The target is a bacterial sulfotransferase domain-containing protein: MNIFMVSIPHTGTNLLLNILKATGLPDWTLAEPQEGIHHGHVMDAYLAERFDCPIVSPLRHPHVTEISWRKRDKDTTEMCEGFRVLANLDPIVVPVDSPQRDKHLKDAGKKLKLELTSEWPVTNSIGNWALIWRDITPSQQVKELTDEIQPFIQRYY

The starting design is a 91-residue minibinder: MIKWMGVLVRFEPLDGSRRYKYDVLALRYDPEEGFAELFDRSEREWERLEGVRPGSSEEEVREAAEKHLRKVAARNGYELTKISFSKVLED

A model of the two together, with the target as the first chain:
């Protein structure tokens, strides 16, 4: 079975990859090159047509993602472009920082015909990911992005 | 040998709305057999590009893809306002 995981950097890539690997599917880079979990950047999503396989993606709220990108001096214009492509692609989504993450993980498992489970990261902070992103003042660029793709975002938050 | 490229596009509606579309489309081509195709995600079909023949260069394939996408955009009420191509991957 082939699955293509795409991601925008710093949106829970390793977390979702580990959830998928825990089902027993081989990581393509560590196993036979034809079968298993393929993964790449959201801009690599066109490769799903080469493998004729479902696309899955982690999601982290754009307000929170911006903090991670700015902390690393990364170009948030590229982040926003990735989110726009992701919203249009509309893959199977696991929103790792959402209050609804368990529901969406279960739904993703149904679509992939896999049993997906996660031990979500524990924090000593305020504890509610939805409240965390709500307390963040985004840049104007990221506010405009979030408003533009709000129909996509609101499905998961 | 089949070669692959991702084609990043931005379509802007001609009607003045701001419902832009961003996509990364699959382009596959065979320079020896002389064909190239773009995947139409909405129809789930490969569409053959015009003007590609045996020996066509990578640049000629990119030009054929852009020409095709401008026609498709116009037919559907859009303008192609951004296009870029990934590195070529071999099958």
């Amino acid at each position: 079975m082939n699955i293509f995981m795409v991601s925008i950097p710093h949106t829970g890539t390793n977390l979702l990859l580990n959830i998928l690997k825990a089902t027993g599917l081989p990581d393509w880079t560590l196993a036979e090159p034809q079968e298993g979990i393929h993964h790449g950047h959201v801009m690599d999503a066109y490769l799903a047509e080469r493998f004729d396989c479902p696309i899955v993606s982690p999601l982290r709220h754009p307000h929170v993602t911006e903090i991670s990108w700015r902390k690393r001096d990364k170009d948030t214009t590229e982040m926003c472009e990735g989110f726009r492509v992701l919203a249009n692609l509309d893959p199977i989504v696991v929103p790792v920082d959402s209050p609804q993450r368990d529901k969406h993980l279960k739904d993703a498992g149904k679509k992939l015909k896999l049993e997906l489970t996660s031990e979500w990261p524990v924090t000593n902070s305020i504890g509610n990911w939805a409240l965390i992103w709500r307390d963040i003042t985004p840049s104007q660029q990221v506010k405009e992005l979030t408003d533009e793709i709000q129909p996509f975002i609101q499905r998961y938050y | 040998m089949i070669k692959w490229m991702g084609v990043l596009v931005r379509f802007e509606p001609l009607d003045g709305s701001r419902r832009y579309k961003y996509d990364v489309l699959a382009l596959r081509y065979d320079p020896e057999e002389g064909f190239a195709e773009l995947f139409d995600r909405s129809e789930r079909e490969w569409e053959r590009l015009e003007g590609v023949r045996p020996g066509s260069s990578e640049e000629e394939v990119r030009e054929a893809a852009e020409k095709h996408l401008r026609k498709v955009a116009a037919r559907n009420g859009y303008e192609l306002t951004k296009i870029s191509f990934s590195k070529v991957l071999e099958d």

The site is mostly helical. It offers the hydrophobic side chains of M43, Y46, L47 and V85, alongside polar and charged ones such as E49, R50, R84 and N88. The binder meets it with a β-sheet and its C-terminal loop. Every structure here is a prediction, and every effect reported is computed from those structures, not measured. Each variant is built on the parent sequence, meaning the best design so far, and substitutions always refer to the binder.

The first variant pairs G6D with D23S, and its predicted binding is far worse than the parent's. G6, on strand 1, only grazes the target's Y46, while D23, on strand 2, hydrogen bonds to the target's N88. The variant has no reliable placement on the target. Aspartate may put bulk and charge where there is little room, and serine may be too short to reach N88.

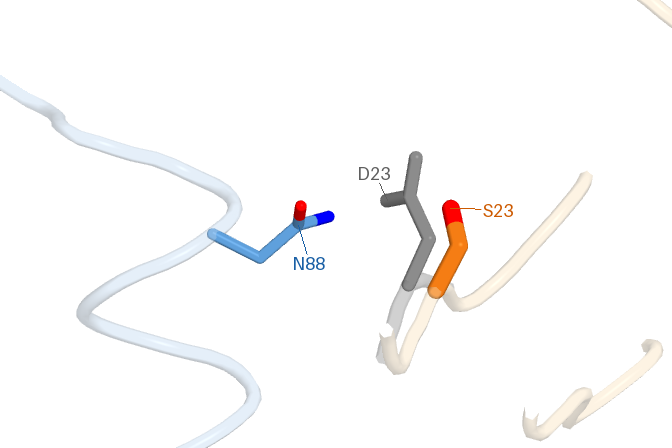
D23S beside the target's N88, with the old side chain in gray, the new one in orange and target residues in blue. Dashes in these pictures mark polar contacts in a single prediction; the text counts only contacts that most of the models share.

With K21E, R44Q and L89I, predicted binding deteriorates. K21 on strand 2 and R44 on strand 4 lose their faint contacts with the target's N88 and E49. In the C-terminal loop, isoleucine rests on the target's L47 as leucine did. Binder V24 gains contact with target V85, but two hydrogen bonds disappear: binder D23 to N88, and the backbone of binder E90 to target R50. Those losses may explain the decline.

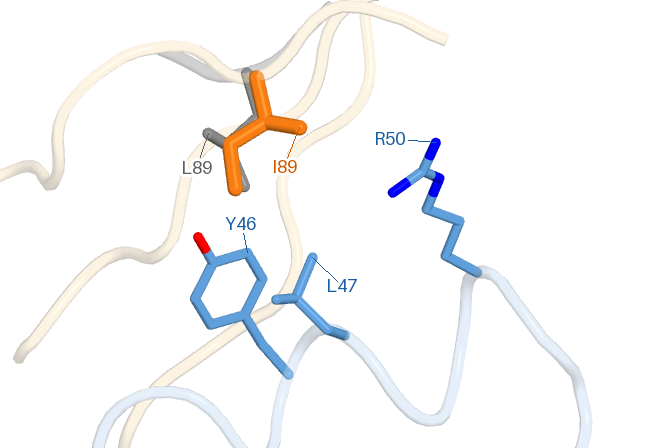
L89I near the target's Y46, L47 and R50.

W4M and M5F, neighbors on strand 1, make the binder stick far less tightly in the prediction. W4 lay against the target's E49 and R50, and M5 just brushed its Y46. No dependable pose remains. A broad indole ring can cover the aliphatic stems of charged residues, and slender methionine is probably a poor replacement, though the new phenylalanine could also be responsible.

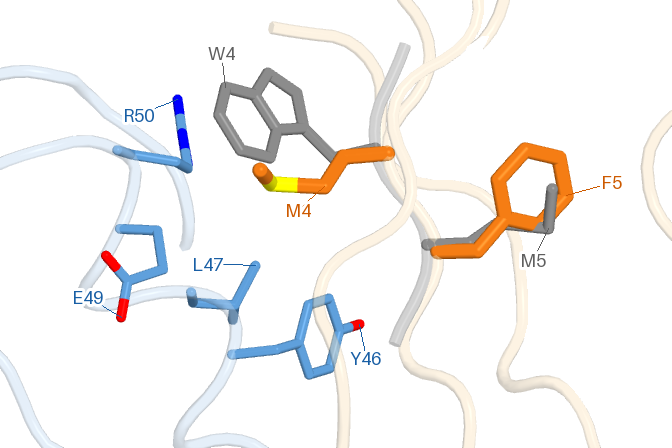
W4M and M5F with the target's Y46, L47, E49 and R50.

Computed affinity after G6Q, Y22H and L25Q turns out much lower. On strand 2, Y22 covered the target's R84 and V85 and made a backbone hydrogen bond to its N88, while L25, like G6, skimmed its Y46. The variant cannot be docked with confidence. Histidine offers less nonpolar surface than tyrosine, and two glutamines may disturb the sheet near Y46.

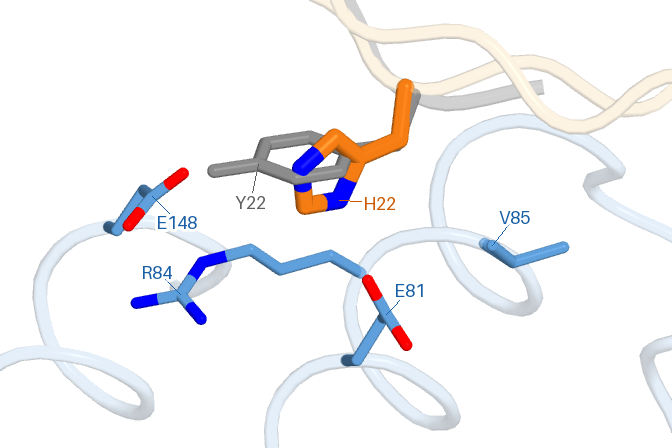
Y22H laid onto the parent's pose, among the target's E81, R84, V85 and E148.

With L8V, R41L and D91E, the modelled binder holds the target far more weakly. Valine at position 8 of strand 1 still meets the target's M43, and leucine at loop position 41 turns a glancing contact into packing against the target's A45, Y46 and L89. However, the terminal residue loses its salt bridge to target R50, and binder L89 comes off target L47. The new packing may be poor compensation for a loosened tail.

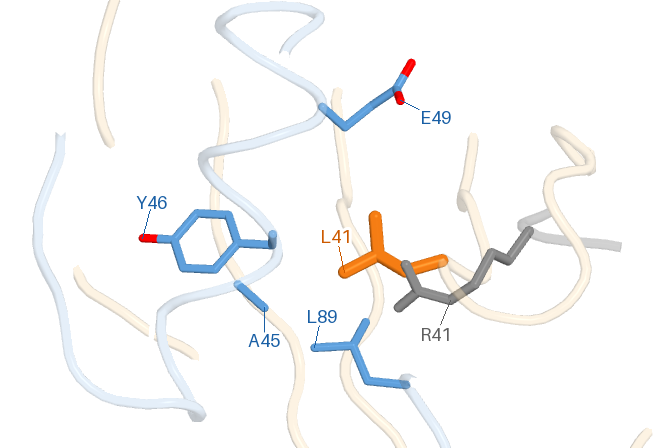
R41L beside the target's A45, Y46, E49 and L89.

Next come A26V, R41A and L89V, which are predicted to bind far worse than the parent and leave the pose uncertain. A26, on strand 2, sat against the target's Y46 and E49, where a branched side chain may not fit. The other substitutions shorten the residue resting on target L47 and remove R41's light touch on target E49 and L89. Any of them could contribute.

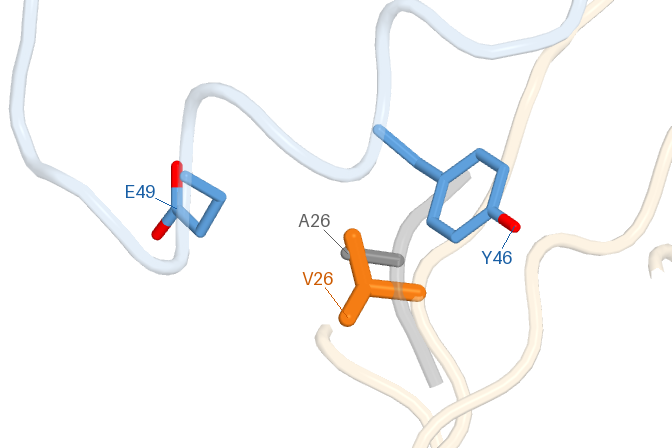
A26V next to the target's Y46 and E49.

For L8Y with E45R, predicted binding improves. Tyrosine keeps leucine's contact with the target's M43, and aromatic rings often pair well with methionine. Position 45, on strand 4, has no lasting contact with either side chain, and binder V24 actually loses touch with M43. The contacts don't reveal which substitution helps, and both pass into the new parent sequence.

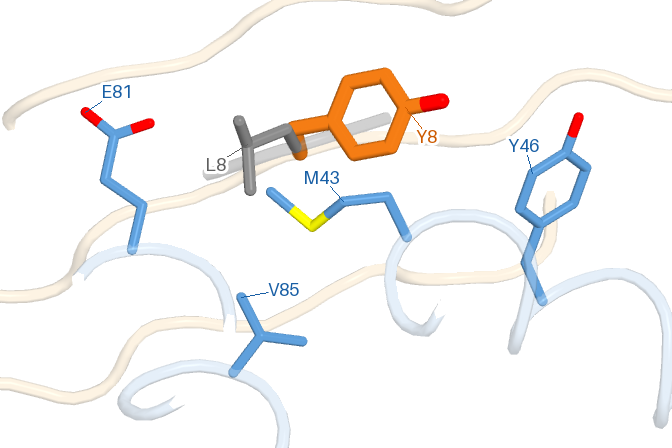
L8Y among the target's M43, Y46, E81 and V85.

W4D, L25S and F39V together give a binder expected to grip much more loosely, with no trustworthy pose. W4 and strand 3's F39 both leaned on the target's E49. The substitutions remove both rings and put a negative charge near that glutamate, which is likely unfavorable. Serine at 25, on the fringe of target Y46, may also weaken the strand.

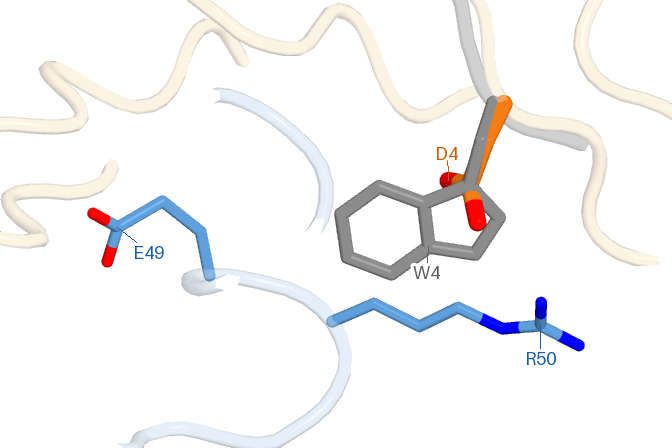
W4D laid onto the parent's pose, by the target's E49 and R50.

After L25V and S86K, predicted affinity is lower. Position 25 still only grazes the target's Y46. S86, in the C-terminal loop, hydrogen bonded to that tyrosine, but the long lysine finds no stable partner. The D23 bond to target N88 goes too. Extra packing by binder Y8 and V24, and a salt bridge from R41 to target E49, apparently cannot make up the difference.

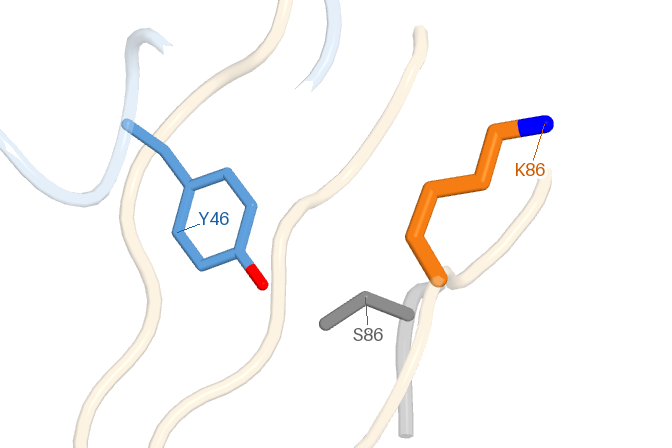
S86K beside the target's Y46.

With Y22I, F39L and R41K, the binder is predicted to attach far less tightly. Isoleucine at 22 touches the target's E81 and V85 but gives up tyrosine's packing on R84 and the backbone bond to N88. Leucine at 39 still reaches target E49. R41, which in this parent rests on the target's L89, becomes a lysine that merely brushes N88. Binder Y20 takes up contact with R84, seemingly without replacing what was lost.

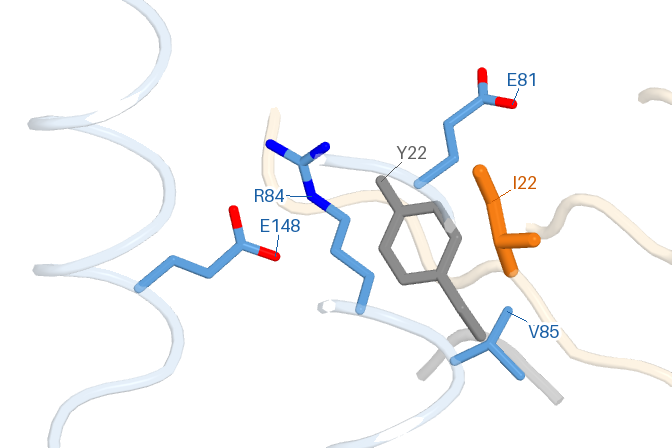
Y22I among the target's E81, R84, V85 and E148.

M5V, G6V and Y8L, all on strand 1, score far worse for predicted binding and yield no convincing pose. Positions 5 and 6 bordered the target's Y46, and Y8 lay on its M43. Leucine at 8 was compatible with docking in the starting design, so suspicion falls on the valines. This is also the third replacement of G6 to accompany a lost pose, suggesting little room there.

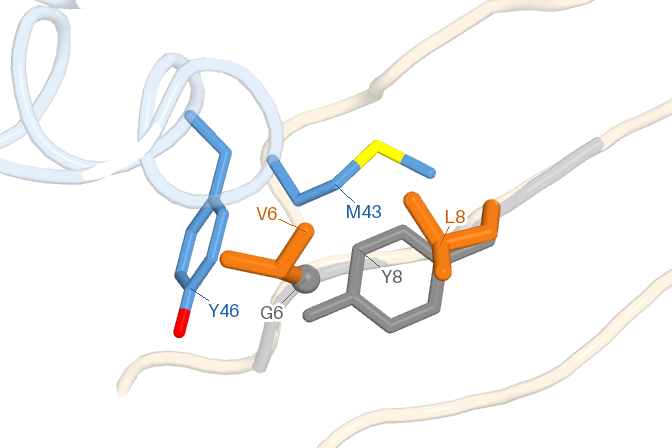
Y8L and G6V laid onto the parent's pose, near the target's M43 and Y46.

Under A26E and L89M, modelled binding deteriorates sharply, and the binder has no well-defined position. Methionine is a modest change for the residue on the target's L47. Glutamate seems the likelier problem, since it replaces a methyl group nestled against target Y46 and E49 with a longer side chain that shares E49's charge.

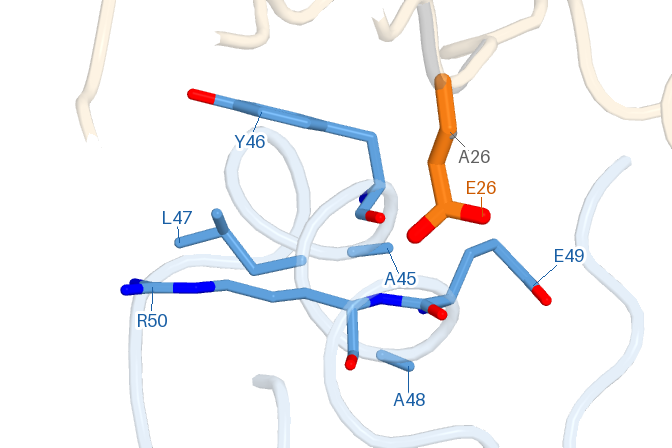
A26E laid onto the parent's pose, facing the target's stretch from A45 to R50.

M5I, L25I and L89V make the binder stick more tightly, according to the prediction. The contacts hardly change and so don't explain it: positions 5 and 25 still skim the target's Y46, and position 89 still sits on its L47. Isoleucine favors β-strands and may steady the sheet. Valine at 89 is evidently acceptable here, which points to A26V or R41A in its earlier appearance. All three substitutions join the parent sequence.

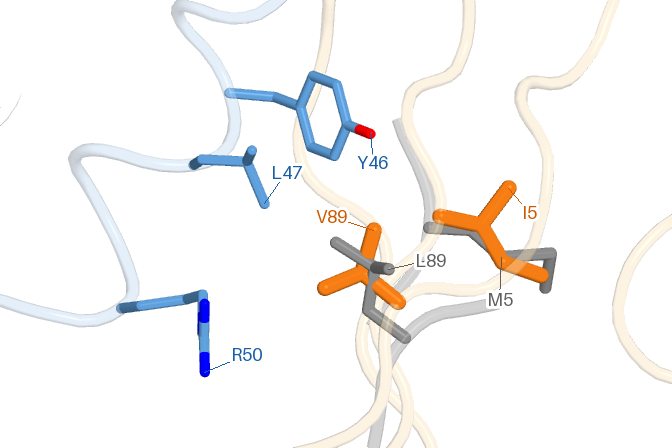
L89V and M5I with the target's Y46, L47 and R50.

Predicted affinity with the loop substitutions R41H, S86N and D91N comes out much lower. Histidine loses arginine's hold on the target's L89. Asparagine at 86 bonds to the backbone of target M43 instead of to Y46, and asparagine at 91 reduces the salt bridge with target R50 to a neutral hydrogen bond. D23 also lets go of target N88. The new hydrogen bonds appear to be poor stand-ins for the original contacts.

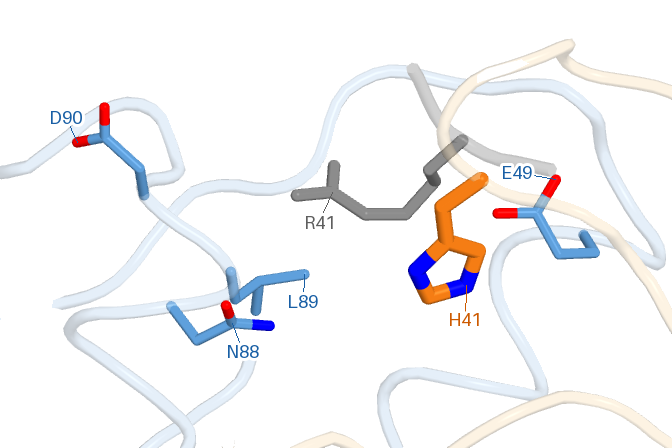
R41H near the target's E49, N88, L89 and D90.

With R44K, S86A and D91E, the computed complex is weaker. In this parent, R44 forms a salt bridge with the target's D52, which lysine fails to keep. Alanine has no hydroxyl to offer target Y46, and glutamate at 91 again makes only marginal contact with target R50. Both charges are preserved yet both salt bridges go, so side-chain length and shape probably matter too.

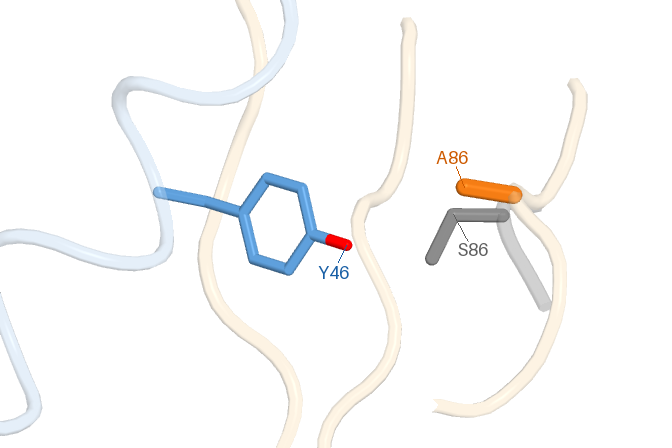
S86A beside the target's Y46.

K21Q, R41K and D91Q are predicted to bind worse than the parent. Position 21 keeps its slight contact with the target's N88. Lysine at 41 scarcely reaches the target's L89, and glutamine at 91 lies against target R50 without a charge to pair with it. The loss of arginine's broad packing surface and of the terminal salt bridge are both plausible causes.

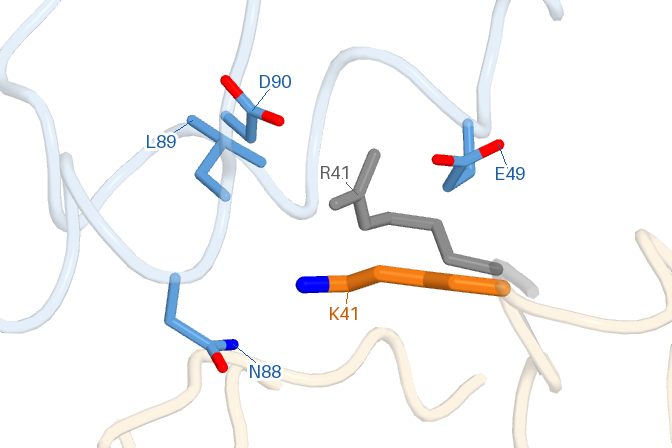
R41K near the target's E49, N88, L89 and D90.

For I5W with F39N, predicted binding declines. Tryptophan gains nothing on the target's Y46 despite its size. Asparagine still touches target E49, and binder Y8 adds a hydrogen bond to the backbone of target M43. The contacts give no clear reason for the drop, though asparagine covers less surface than phenylalanine and is a weaker strand former.

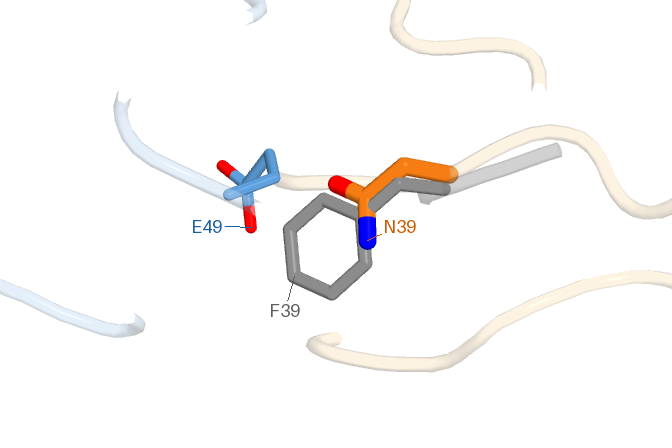
F39N against the target's E49.

W4Y, Y78E and V89D leave the binder far less sticky in the model. Tyrosine at 4 keeps contact with the target's R50 but no longer spans to E49. Aspartate at 89 loses target L47, as one might expect of a charge facing leucine. Position 78, on strand 5, has no persistent target contact before or after, so any effect there is probably indirect.

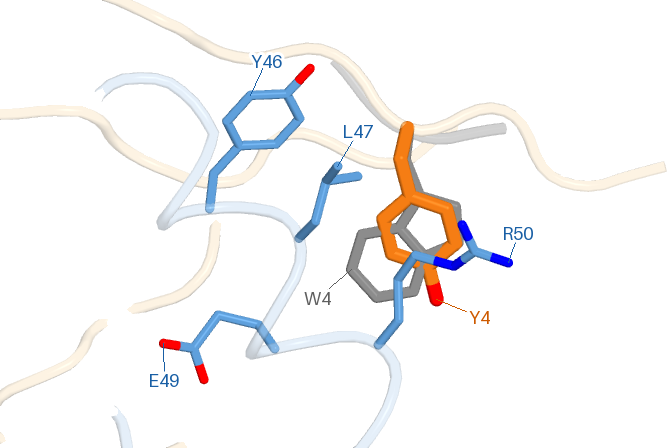
W4Y with the target's Y46, L47, E49 and R50.

The best design overall carries M5I, L8Y, L25I, E45R and L89V. It has a confidently modelled interface and is predicted to bind far better than the starting design.

Its sequence is: MIKWIGVYVRFEPLDGSRRYKYDVIALRYDPEEGFAELFDRSERRWERLEGVRPGSSEEEVREAAEKHLRKVAARNGYELTKISFSKVVED

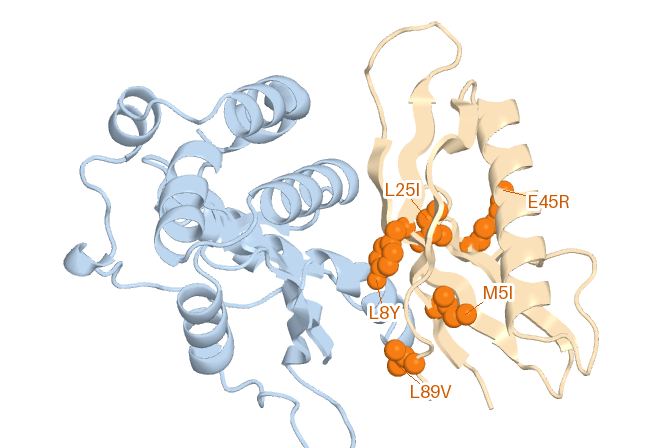
The whole final complex, with the target in pale blue, the binder in pale orange and the side chains that differ from the start as orange spheres.

Because every variant combines substitutions, the lessons for single positions are inferences. Around the target's Y46, the predictions favor a close fit, with glycine at binder position 6, alanine at 26, valine at 24 and a serine at 86 to make the hydrogen bond. Isoleucines at 5 and 25 suit the strands nearby. Large aromatic side chains, W4, F39 and W46, cover the target's E49, with W4 extending to R50. Tyrosine at 8 meets target M43, tyrosine at 22 covers target R84, and a compact hydrophobic residue at 89 sits on target L47.

The favored polar contacts are specific. Binder D23 and the backbone of Y22 bond to target N88, D91 pairs with target R50, and R44 pairs with target D52, while R41 contributes by packing on the target's L89. The predictions argue against adding bulk at 6 or 26, shrinking the aromatic residues, putting acids at 4, 26 or 89, and assuming that one residue can replace another because it carries the same charge.